# Binder Swaps at the Nucleosidase Surface

The target was 5'-methylthioadenosine/S-adenosylhomocysteine nucleosidase from *Citrobacter farmeri*, an enzyme that cleaves the two nucleosides in its name. The binder was a nanobody, numbered sequentially along the chain rather than by an antibody scheme. Structures and effects on binding alike came from a prediction model; they are plausible estimates, and nothing was measured.

Target sequence: MLQQAIHADLNILDTVIAKEIGYHDVAEEILTEYPPWMDSSFFTVDAGLLSGLIESNAHDPSVVVGRMATGEKFIDNHGREDIIASCNPLCVDMETASIVHVCYINRIPFSAIRTISDTPKESGNEVFKKNCQCAGKKSVIVLRRYLDSILIIKP

Starting design: QVQLQESGGGLVQAGGSLRLSCAASGSSSPIYYMGWYRQAPGKQRELVAHSVESSRTNYADSVKGRFTISRDNAKNTVYLQMNSLKPEDTAVYYCNAIDLEGDYYGKHYWGQGTQVTVSS

Here is the predicted structure of the unmutated complex.
Amino acid sequence: MLQQAIHADLNILDTVIAKEIGYHDVAEEILTEYPPWMDSSFFTVDAGLLSGLIESNAHDPSVVVGRMATGEKFIDNHGREDIIASCNPLCVDMETASIVHVCYINRIPFSAIRTISDTPKESGNEVFKKNCQCAGKKSVIVLRRYLDSILIIKP
Amino acid sequence: QVQLQESGGGLVQAGGSLRLSCAASGSSSPIYYMGWYRQAPGKQRELVAHSVESSRTNYADSVKGRFTISRDNAKNTVYLQMNSLKPEDTAVYYCNAIDLEGDYYGKHYWGQGTQVTVSS
């Protein structure tokens, strides 16, 4: 859906492969001192999926690796500063951590790929509408490179 | 900030051997991904070989059995031993690295390249 860049160097249509995923609006203690008793406030992705995605996309400078965060709101410039101070992610969205949380509890290997559709410099409803479809297509390209590397998909 | 320096390129006769080195500076930890790409005139840059976490390696089909990638983590240096060289191996060879150190960002690094020329 909406994928907002937090790191200043990310551009629209850059793709983030998650190294770790967390909430930016949930206190760390909720995750570490209660079920599921995590070691930190971040869900670490599956190492095999991470390495496969990195290796199949290593040639493409528009594909980067890093931290994702999830929260309940669209983020403006002030909210961006708070998120940077809290957990300093590359990008934010409104859904990824909740999905990954379920995977974590159920011991299901997970990964995430998110393509930027909104930046601090190019944001708003018109920018989102313009970039949303292209961002989806870019995510498919990045994923397909990995899938082709592990599957025999030949004409 | 990581900087990559390739060395070991040159002119060699077909059937000969060369060993490329890529030294990474600016990181005190072993680098997650190090690899070799090459680009011949008029062609796109292509993967030759890579090493992930110092133990997993992969090779392009065109170089399997002839090229060997290896690492020295103490020196943060990756090597490419190139044997049985063919004129088709002529290209500029580039070192590539992805460093996952730090809390949240894997940065892409490229060297300036080293020329390998294989004469018939």

In the starting model, three parts of the binder met the target. From CDR1, Y32 lay against target I54, and Y33 against E55 and A58. From CDR2, H50 and V52 touched E55, while R56 hydrogen-bonded to S51. CDR3 did the most: Y104 covered R67, N88 and L90 and hydrogen-bonded to N88, Y105 leaned on L90, G106 paired backbone to backbone with V65, and the H108 side chain hydrogen-bonded to the backbone of A58 and V63. I98 rested on A58, and L100 on V65.

Each trial below was compared with the incumbent, the best design up to that point.

## 1. Y32E, I98V and G102P

Under Y32E, I98V and G102P together, the predicted affinity moved sharply downward, and the incumbent stayed. Y32 had covered I54 and I98 had covered A58, while G102 had no steady partner. The model found no dependable placement for the variant. One likely factor is that E32 set a negative charge beside greasy I54, but the three swaps were not separated.

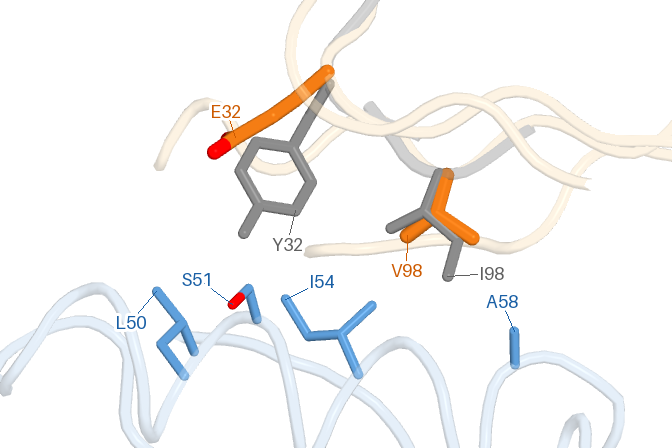
Y32E and I98V laid onto the earlier design's pose, near L50, S51, I54 and A58 (old side chains gray, new ones orange, target residues blue). Here and below, any dashes link polar atoms that lie close in one sampled model; the text follows the consensus of the predictions, so the two can differ.

## 2. Y32L, Y33D and Y104S

Introducing Y32L, Y33D and Y104S into the binder greatly decreased its predicted affinity for the target, so the incumbent was kept. Three tyrosines were lost at once: one on I54, one on E55 and A58, and one on R67, N88 and L90. No reliable pose emerged. D33 probably hurt by bringing a negative charge towards E55, which is also negative, though the share of each swap is unknown.

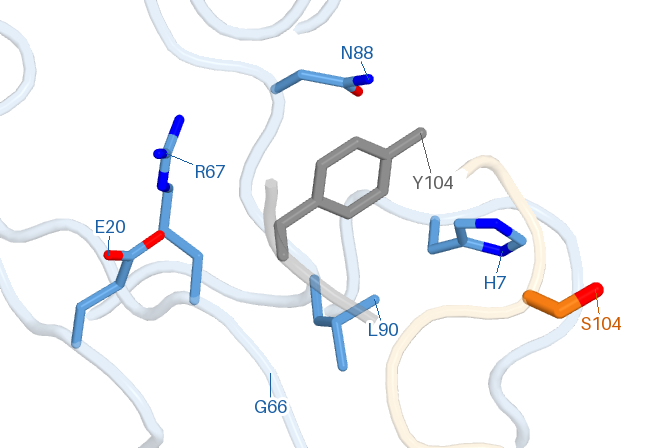
Y104S laid onto the earlier design's pose, with R67, N88 and L90 among the target residues drawn.

## 3. Y33H, I98V and Y105P

For the variant with Y33H, I98V and Y105P, predicted affinity fell far below the incumbent's, which remained in place. Y33 had touched E55 and A58, I98 had touched A58, and Y105 had covered L90. The new side chains could not be placed with confidence. Proline offers L90 no aromatic ring, a plausible contributor among three simultaneous changes.

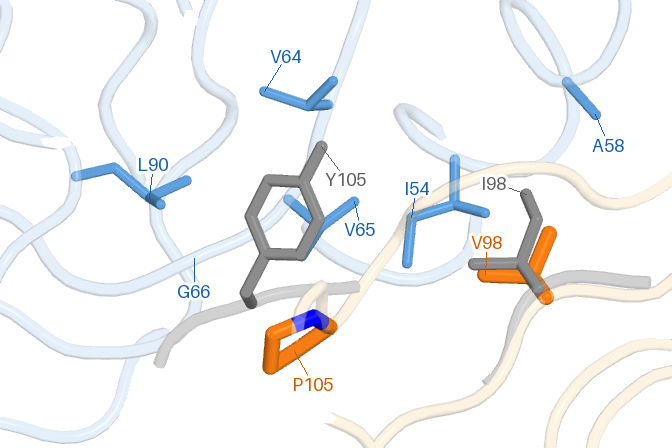
Y105P and I98V laid onto the earlier design's pose, with A58, V65 and L90 among the target residues drawn.

## 4. N96D, D103N and Y104F

What N96D, D103N and Y104F produced together was weaker predicted binding, by a plain margin, and the incumbent stood. N96 had only grazed A58, and D103 had no steady contact. Y104F removed the hydroxyl group, and with it the means of hydrogen-bonding to N88 through that side chain. With no trustworthy pose and three swaps combined, the contacts do not show which change mattered.

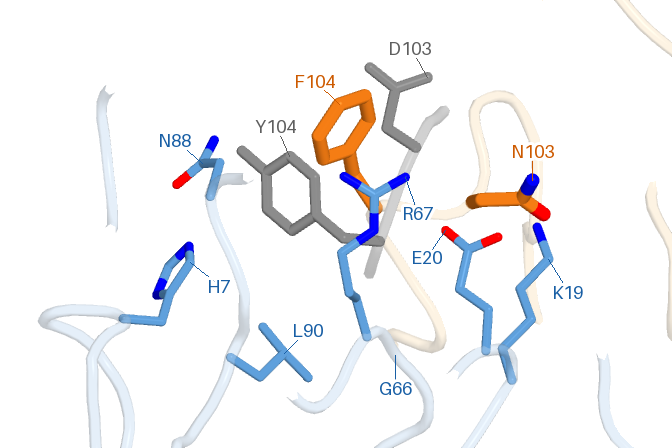
Y104F and D103N laid onto the earlier design's pose, with K19, R67 and N88 among the target residues drawn.

## 5. E53S

Engineered into the incumbent alone, E53S was predicted to loosen binding greatly, and it was not carried forward. E53, in CDR2, had made no steady contact with the target. The swap exchanged a charged side chain for a small neutral one, and the variant had no settled pose. The contacts do not explain so large a drop.

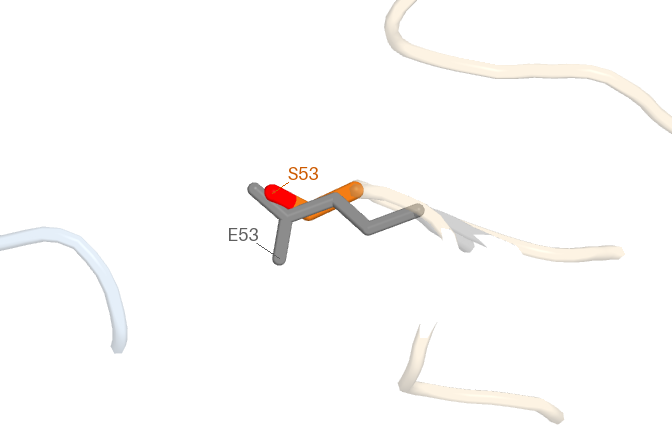
E53S in CDR2, with no target residue close enough to be drawn.

## 6. R56S

With R56S as the only swap, binding was expected to decrease greatly relative to the incumbent, which was retained. R56 had hydrogen-bonded to S51 from CDR2. Serine is also polar, but it is much shorter and carries no charge, so it probably could not replace arginine's reach. The model gave no dependable position for S56.

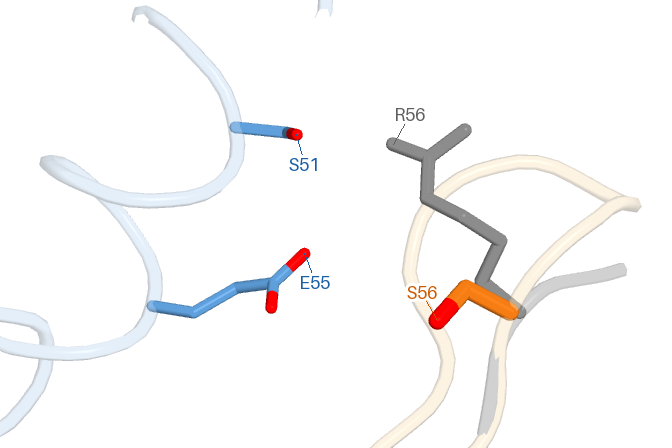
R56S laid onto the earlier design's pose, near S51 and E55.

## 7. Y104F, K107R and H108F

Under Y104F, K107R and H108F, the predicted affinity moved sharply upward, and all three swaps entered the incumbent. F104 gave up the bond to N88 but stayed against R67 and paired with it through the backbone. R107 formed a salt bridge with D14, hydrogen-bonded to the backbone of D9 and P61, and lay along V64. F108 traded the histidine's hydrogen bonds for contact with I54 and A58, while I98 moved from A58 to V65. The new charge pairing and greasy contact probably both helped, but the trial does not divide the credit.

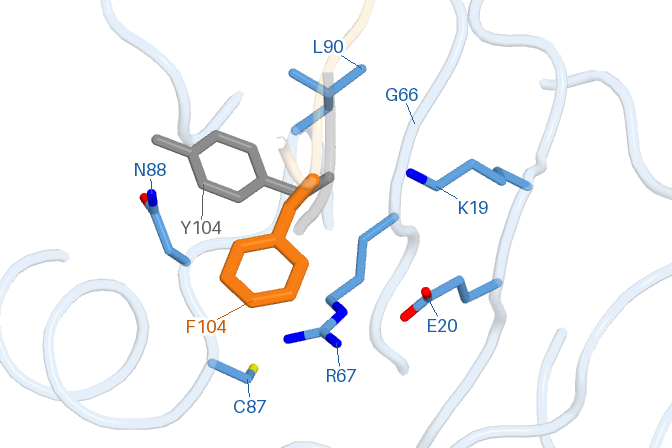
Y104F, with K19, R67 and N88 among the target residues drawn.

## 8. L100Q, Y105F and R107L

Introducing L100Q, Y105F and R107L into the binder greatly decreased its predicted affinity, leaving the incumbent unchanged. L100 had lain against K19 and V65, and Y105 against H7, V64 and L90. R107 had paired with D14, a role that uncharged leucine cannot fill; this is a likely part of the loss. No reliable pose was available to apportion it.

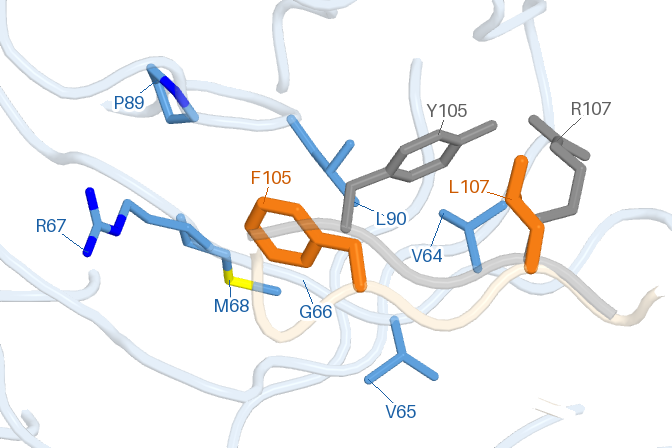
Y105F and R107L laid onto the earlier design's pose, with V64, R67 and L90 among the target residues drawn.

## 9. Y33I, R56I and F104Y

For the Y33I, R56I and F104Y variant, predicted affinity fell far below the incumbent's, and none of the swaps was kept. Y33 had touched I54, E55 and A58, and F104 had met R67. R56 had bonded to S51 and formed a salt bridge with E55. Isoleucine cannot make that charge pair, which may account for some of the loss, although the pose was uncertain.

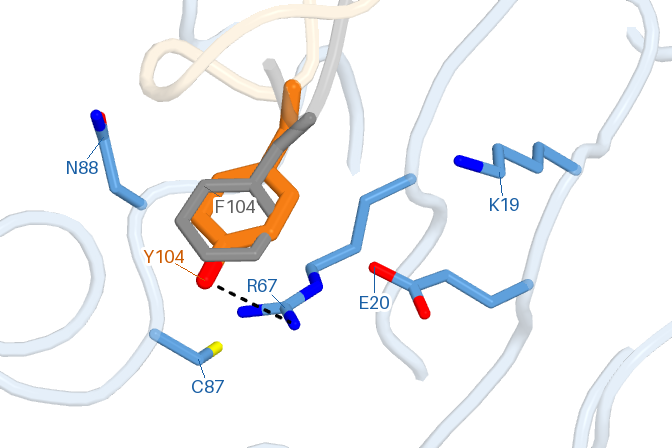
F104Y, with K19, R67 and N88 among the target residues drawn.

## 10. N96G, Y105V and G106A

What N96G, Y105V and G106A produced was far weaker predicted binding, and the incumbent held. Here the pose was clear. V105 still reached H7, V64 and L90, and A106 kept its backbone pairing with V65 while adding side-chain contact. G96, however, had no side chain to hydrogen-bond to the backbone of A58, as N96 had done. Contacts from Y33 to A58, H50 to E55 and R56 to S51 also disappeared. Losing the N96 bond is a reasonable partial explanation.

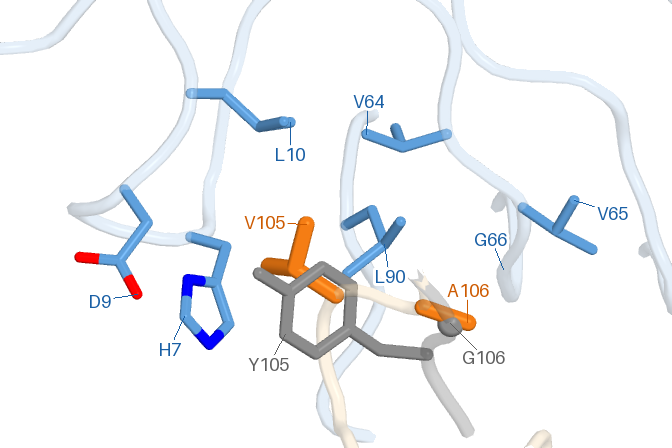
Y105V and G106A, with H7, V64, V65 and L90 among the target residues drawn.

## 11. I98Y, L100G and F108L

Engineered into the incumbent together, I98Y, L100G and F108L were predicted to loosen binding greatly, and the incumbent stayed. I98 had rested on V65, L100 on K19 and V65, and F108 on I54 and A58. L100G stripped away a greasy side chain, a probable cost, but the model reached no firm pose and the effects remain entangled.

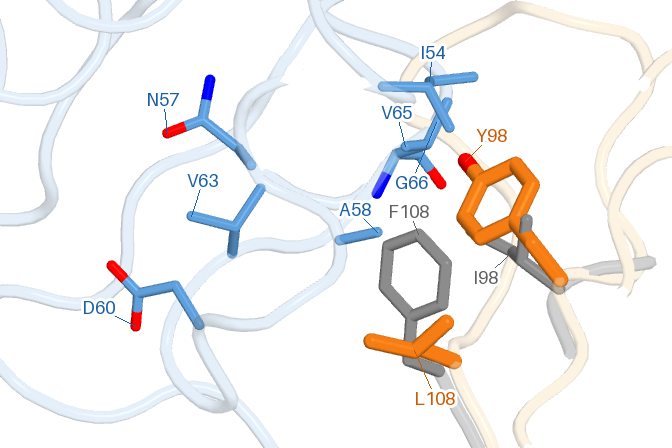
F108L and I98Y laid onto the earlier design's pose, with I54, A58 and V65 among the target residues drawn.

## 12. Y32H, F104Y and G106D

With Y32H, F104Y and G106D combined, binding was expected to stay about level with the incumbent, which was retained. H32 exchanged contact with I54 for a hydrogen bond to S51. Y104 regained its bond to N88, and D106 formed a salt bridge with K19 while keeping the backbone pairing with V65. Meanwhile, R107 lost its links to D9 and D14. The gains and losses may have roughly cancelled.

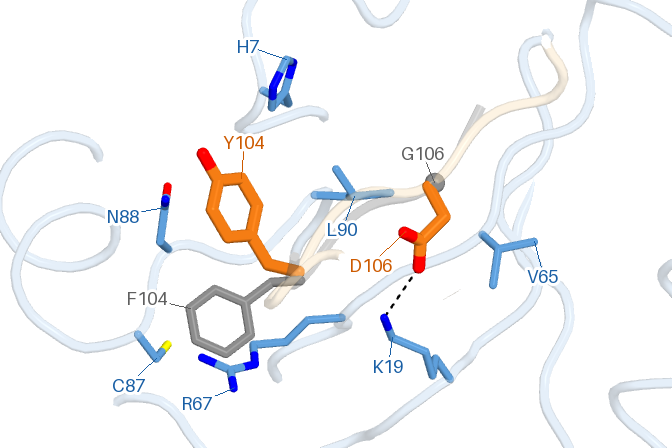
F104Y and G106D, with K19, V65, R67 and N88 among the target residues drawn.

## 13. D103E, Y105R and R107A

Under D103E, Y105R and R107A, the predicted affinity moved plainly downward, and the incumbent remained. E103 made no steady contact, where D103 had only brushed K19. R105 kept H7 and L90 but lost V64. A107 could no longer pair with D14 or hydrogen-bond to the backbone of D9 and P61, probably one source of the decline.

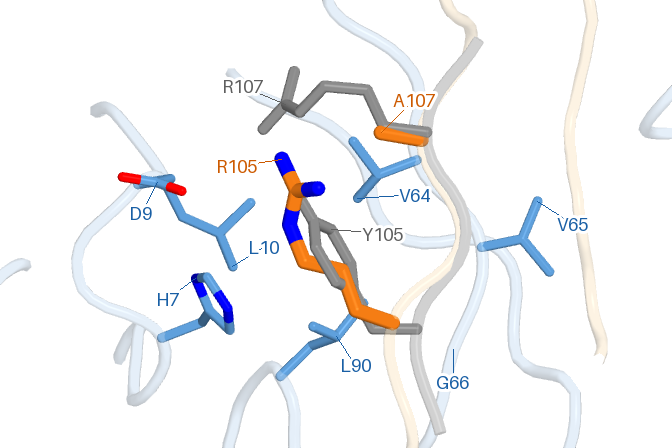
Y105R and R107A, with H7, D9, V64 and L90 among the target residues drawn.

## 14. R56Y, Y105R and G106N

Introducing R56Y, Y105R and G106N into the binder greatly decreased its predicted affinity, so the incumbent was unchanged. R56 had served S51 and E55, Y105 had covered H7, V64 and L90, and G106 had paired with the V65 backbone. Tyrosine lacks the positive charge that R56 offered E55, a likely contributor. Without a dependable pose, the three effects cannot be separated.

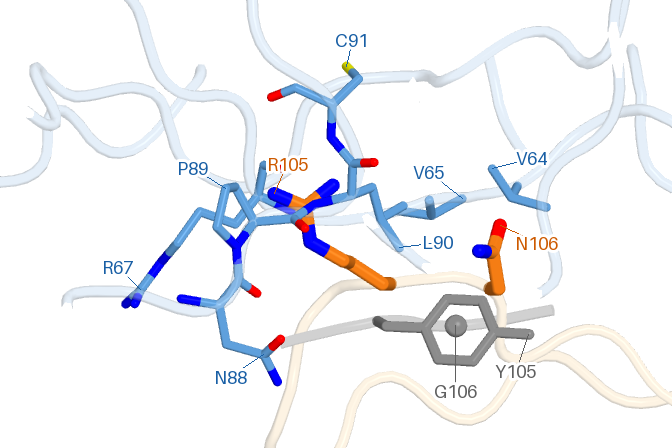
Y105R and G106N laid onto the earlier design's pose, with V65, N88 and L90 among the target residues drawn.

## 15. Y32H, V52I and G106I

For the Y32H, V52I and G106I variant, predicted affinity rose plainly above the incumbent's, and all three swaps were carried forward. H32 hydrogen-bonded to S51, I52 touched S51 as well as E55, and I106 added side-chain contact with V65 to the existing backbone pairing. H50 and E53 gained hydrogen bonds to E55 and S51, respectively. Some contacts went: R56 to S51, L100 to V65, and F104's backbone pairing with R67. The larger greasy side chains probably helped, but no single swap can claim the gain.

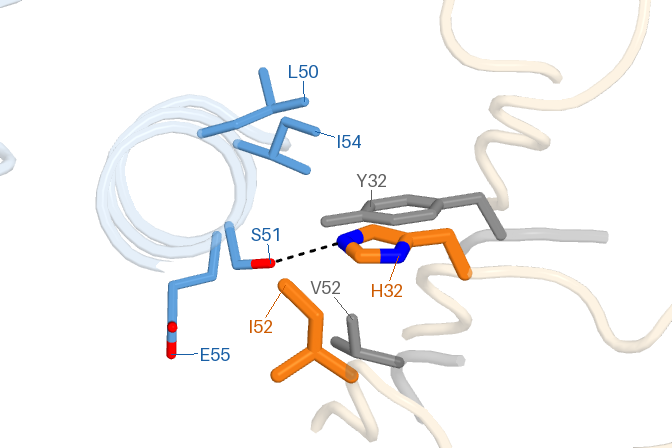
Y32H and V52I, near L50, S51, I54 and E55.

## 16. I98L

What I98L produced on its own was plainly tighter predicted binding, and it joined the incumbent. I98 had rested on V65; L98 instead met I54, and L100 gained contact with L50. Both residues are greasy and equal in size, so the benefit probably came from leucine's different shape rather than from added bulk.

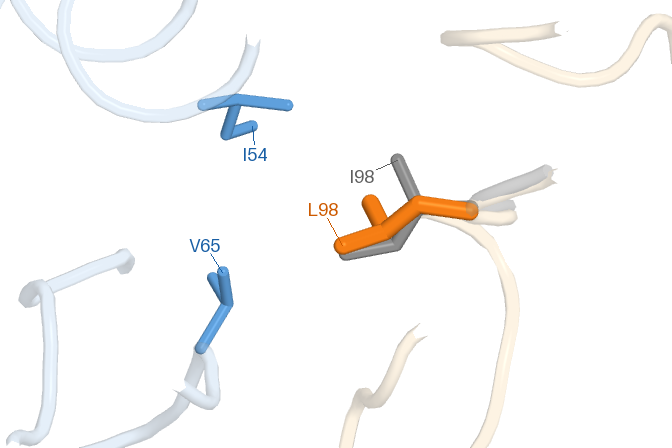
I98L, near I54 and V65.

## The best design

The variant from trial 16 was the overall best, with predicted binding far stronger than the starting design's. It carried Y32H, V52I, I98L, Y104F, G106I, K107R and H108F.

Final design: QVQLQESGGGLVQAGGSLRLSCAASGSSSPIHYMGWYRQAPGKQRELVAHSIESSRTNYADSVKGRFTISRDNAKNTVYLQMNSLKPEDTAVYYCNALDLEGDFYIRFYWGQGTQVTVSS

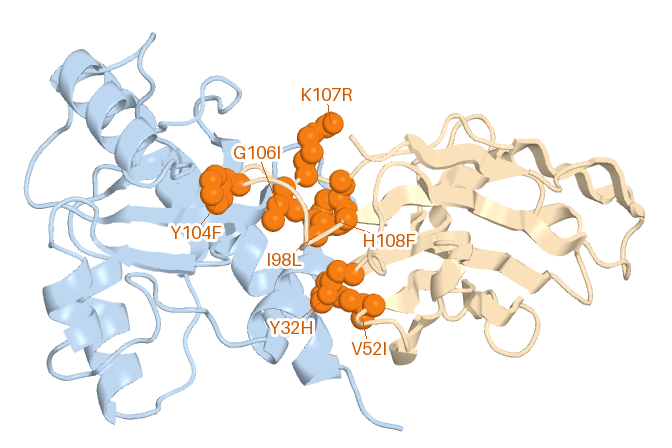
The whole final complex, with the target pale blue, the binder pale orange and the side chains that differ from the start shown as orange spheres.

## What this target wants from a binder

The predictions favor a greasy CDR3 surface against the target's I54, A58 and V65. Leucine at 98 has the clearest support, since it was tested alone. Phenylalanine at 108 and isoleucine at 106 arrived in winning groups, so their individual worth is less certain. L100 is best kept: glutamine and glycine there both appeared in losing groups.

Around the target's S51 and E55, the predictions favor keeping R56 and E53. Replacing either with serine alone was costly, although E53's importance was not evident from its early contacts. Histidine at 32 and isoleucine at 52 fit the improved design, but were not isolated.

Y33 and Y105 should stay aromatic on present evidence, with tyrosine the safest choice; every group that replaced either one lost, even Y105F. N96 also merits keeping, for its bond to the A58 backbone. Position 104 accepts tyrosine or phenylalanine, depending on its companions. Arginine at 107 came in with a large gain, and groups removing it lost, yet its contacts were absent from the final interface, so its role remains unsettled.

The main things to avoid are negative charge at 32 or 33, near I54 and E55, and loss of the positive charge at 56. Bundled swaps leave much of this advice provisional.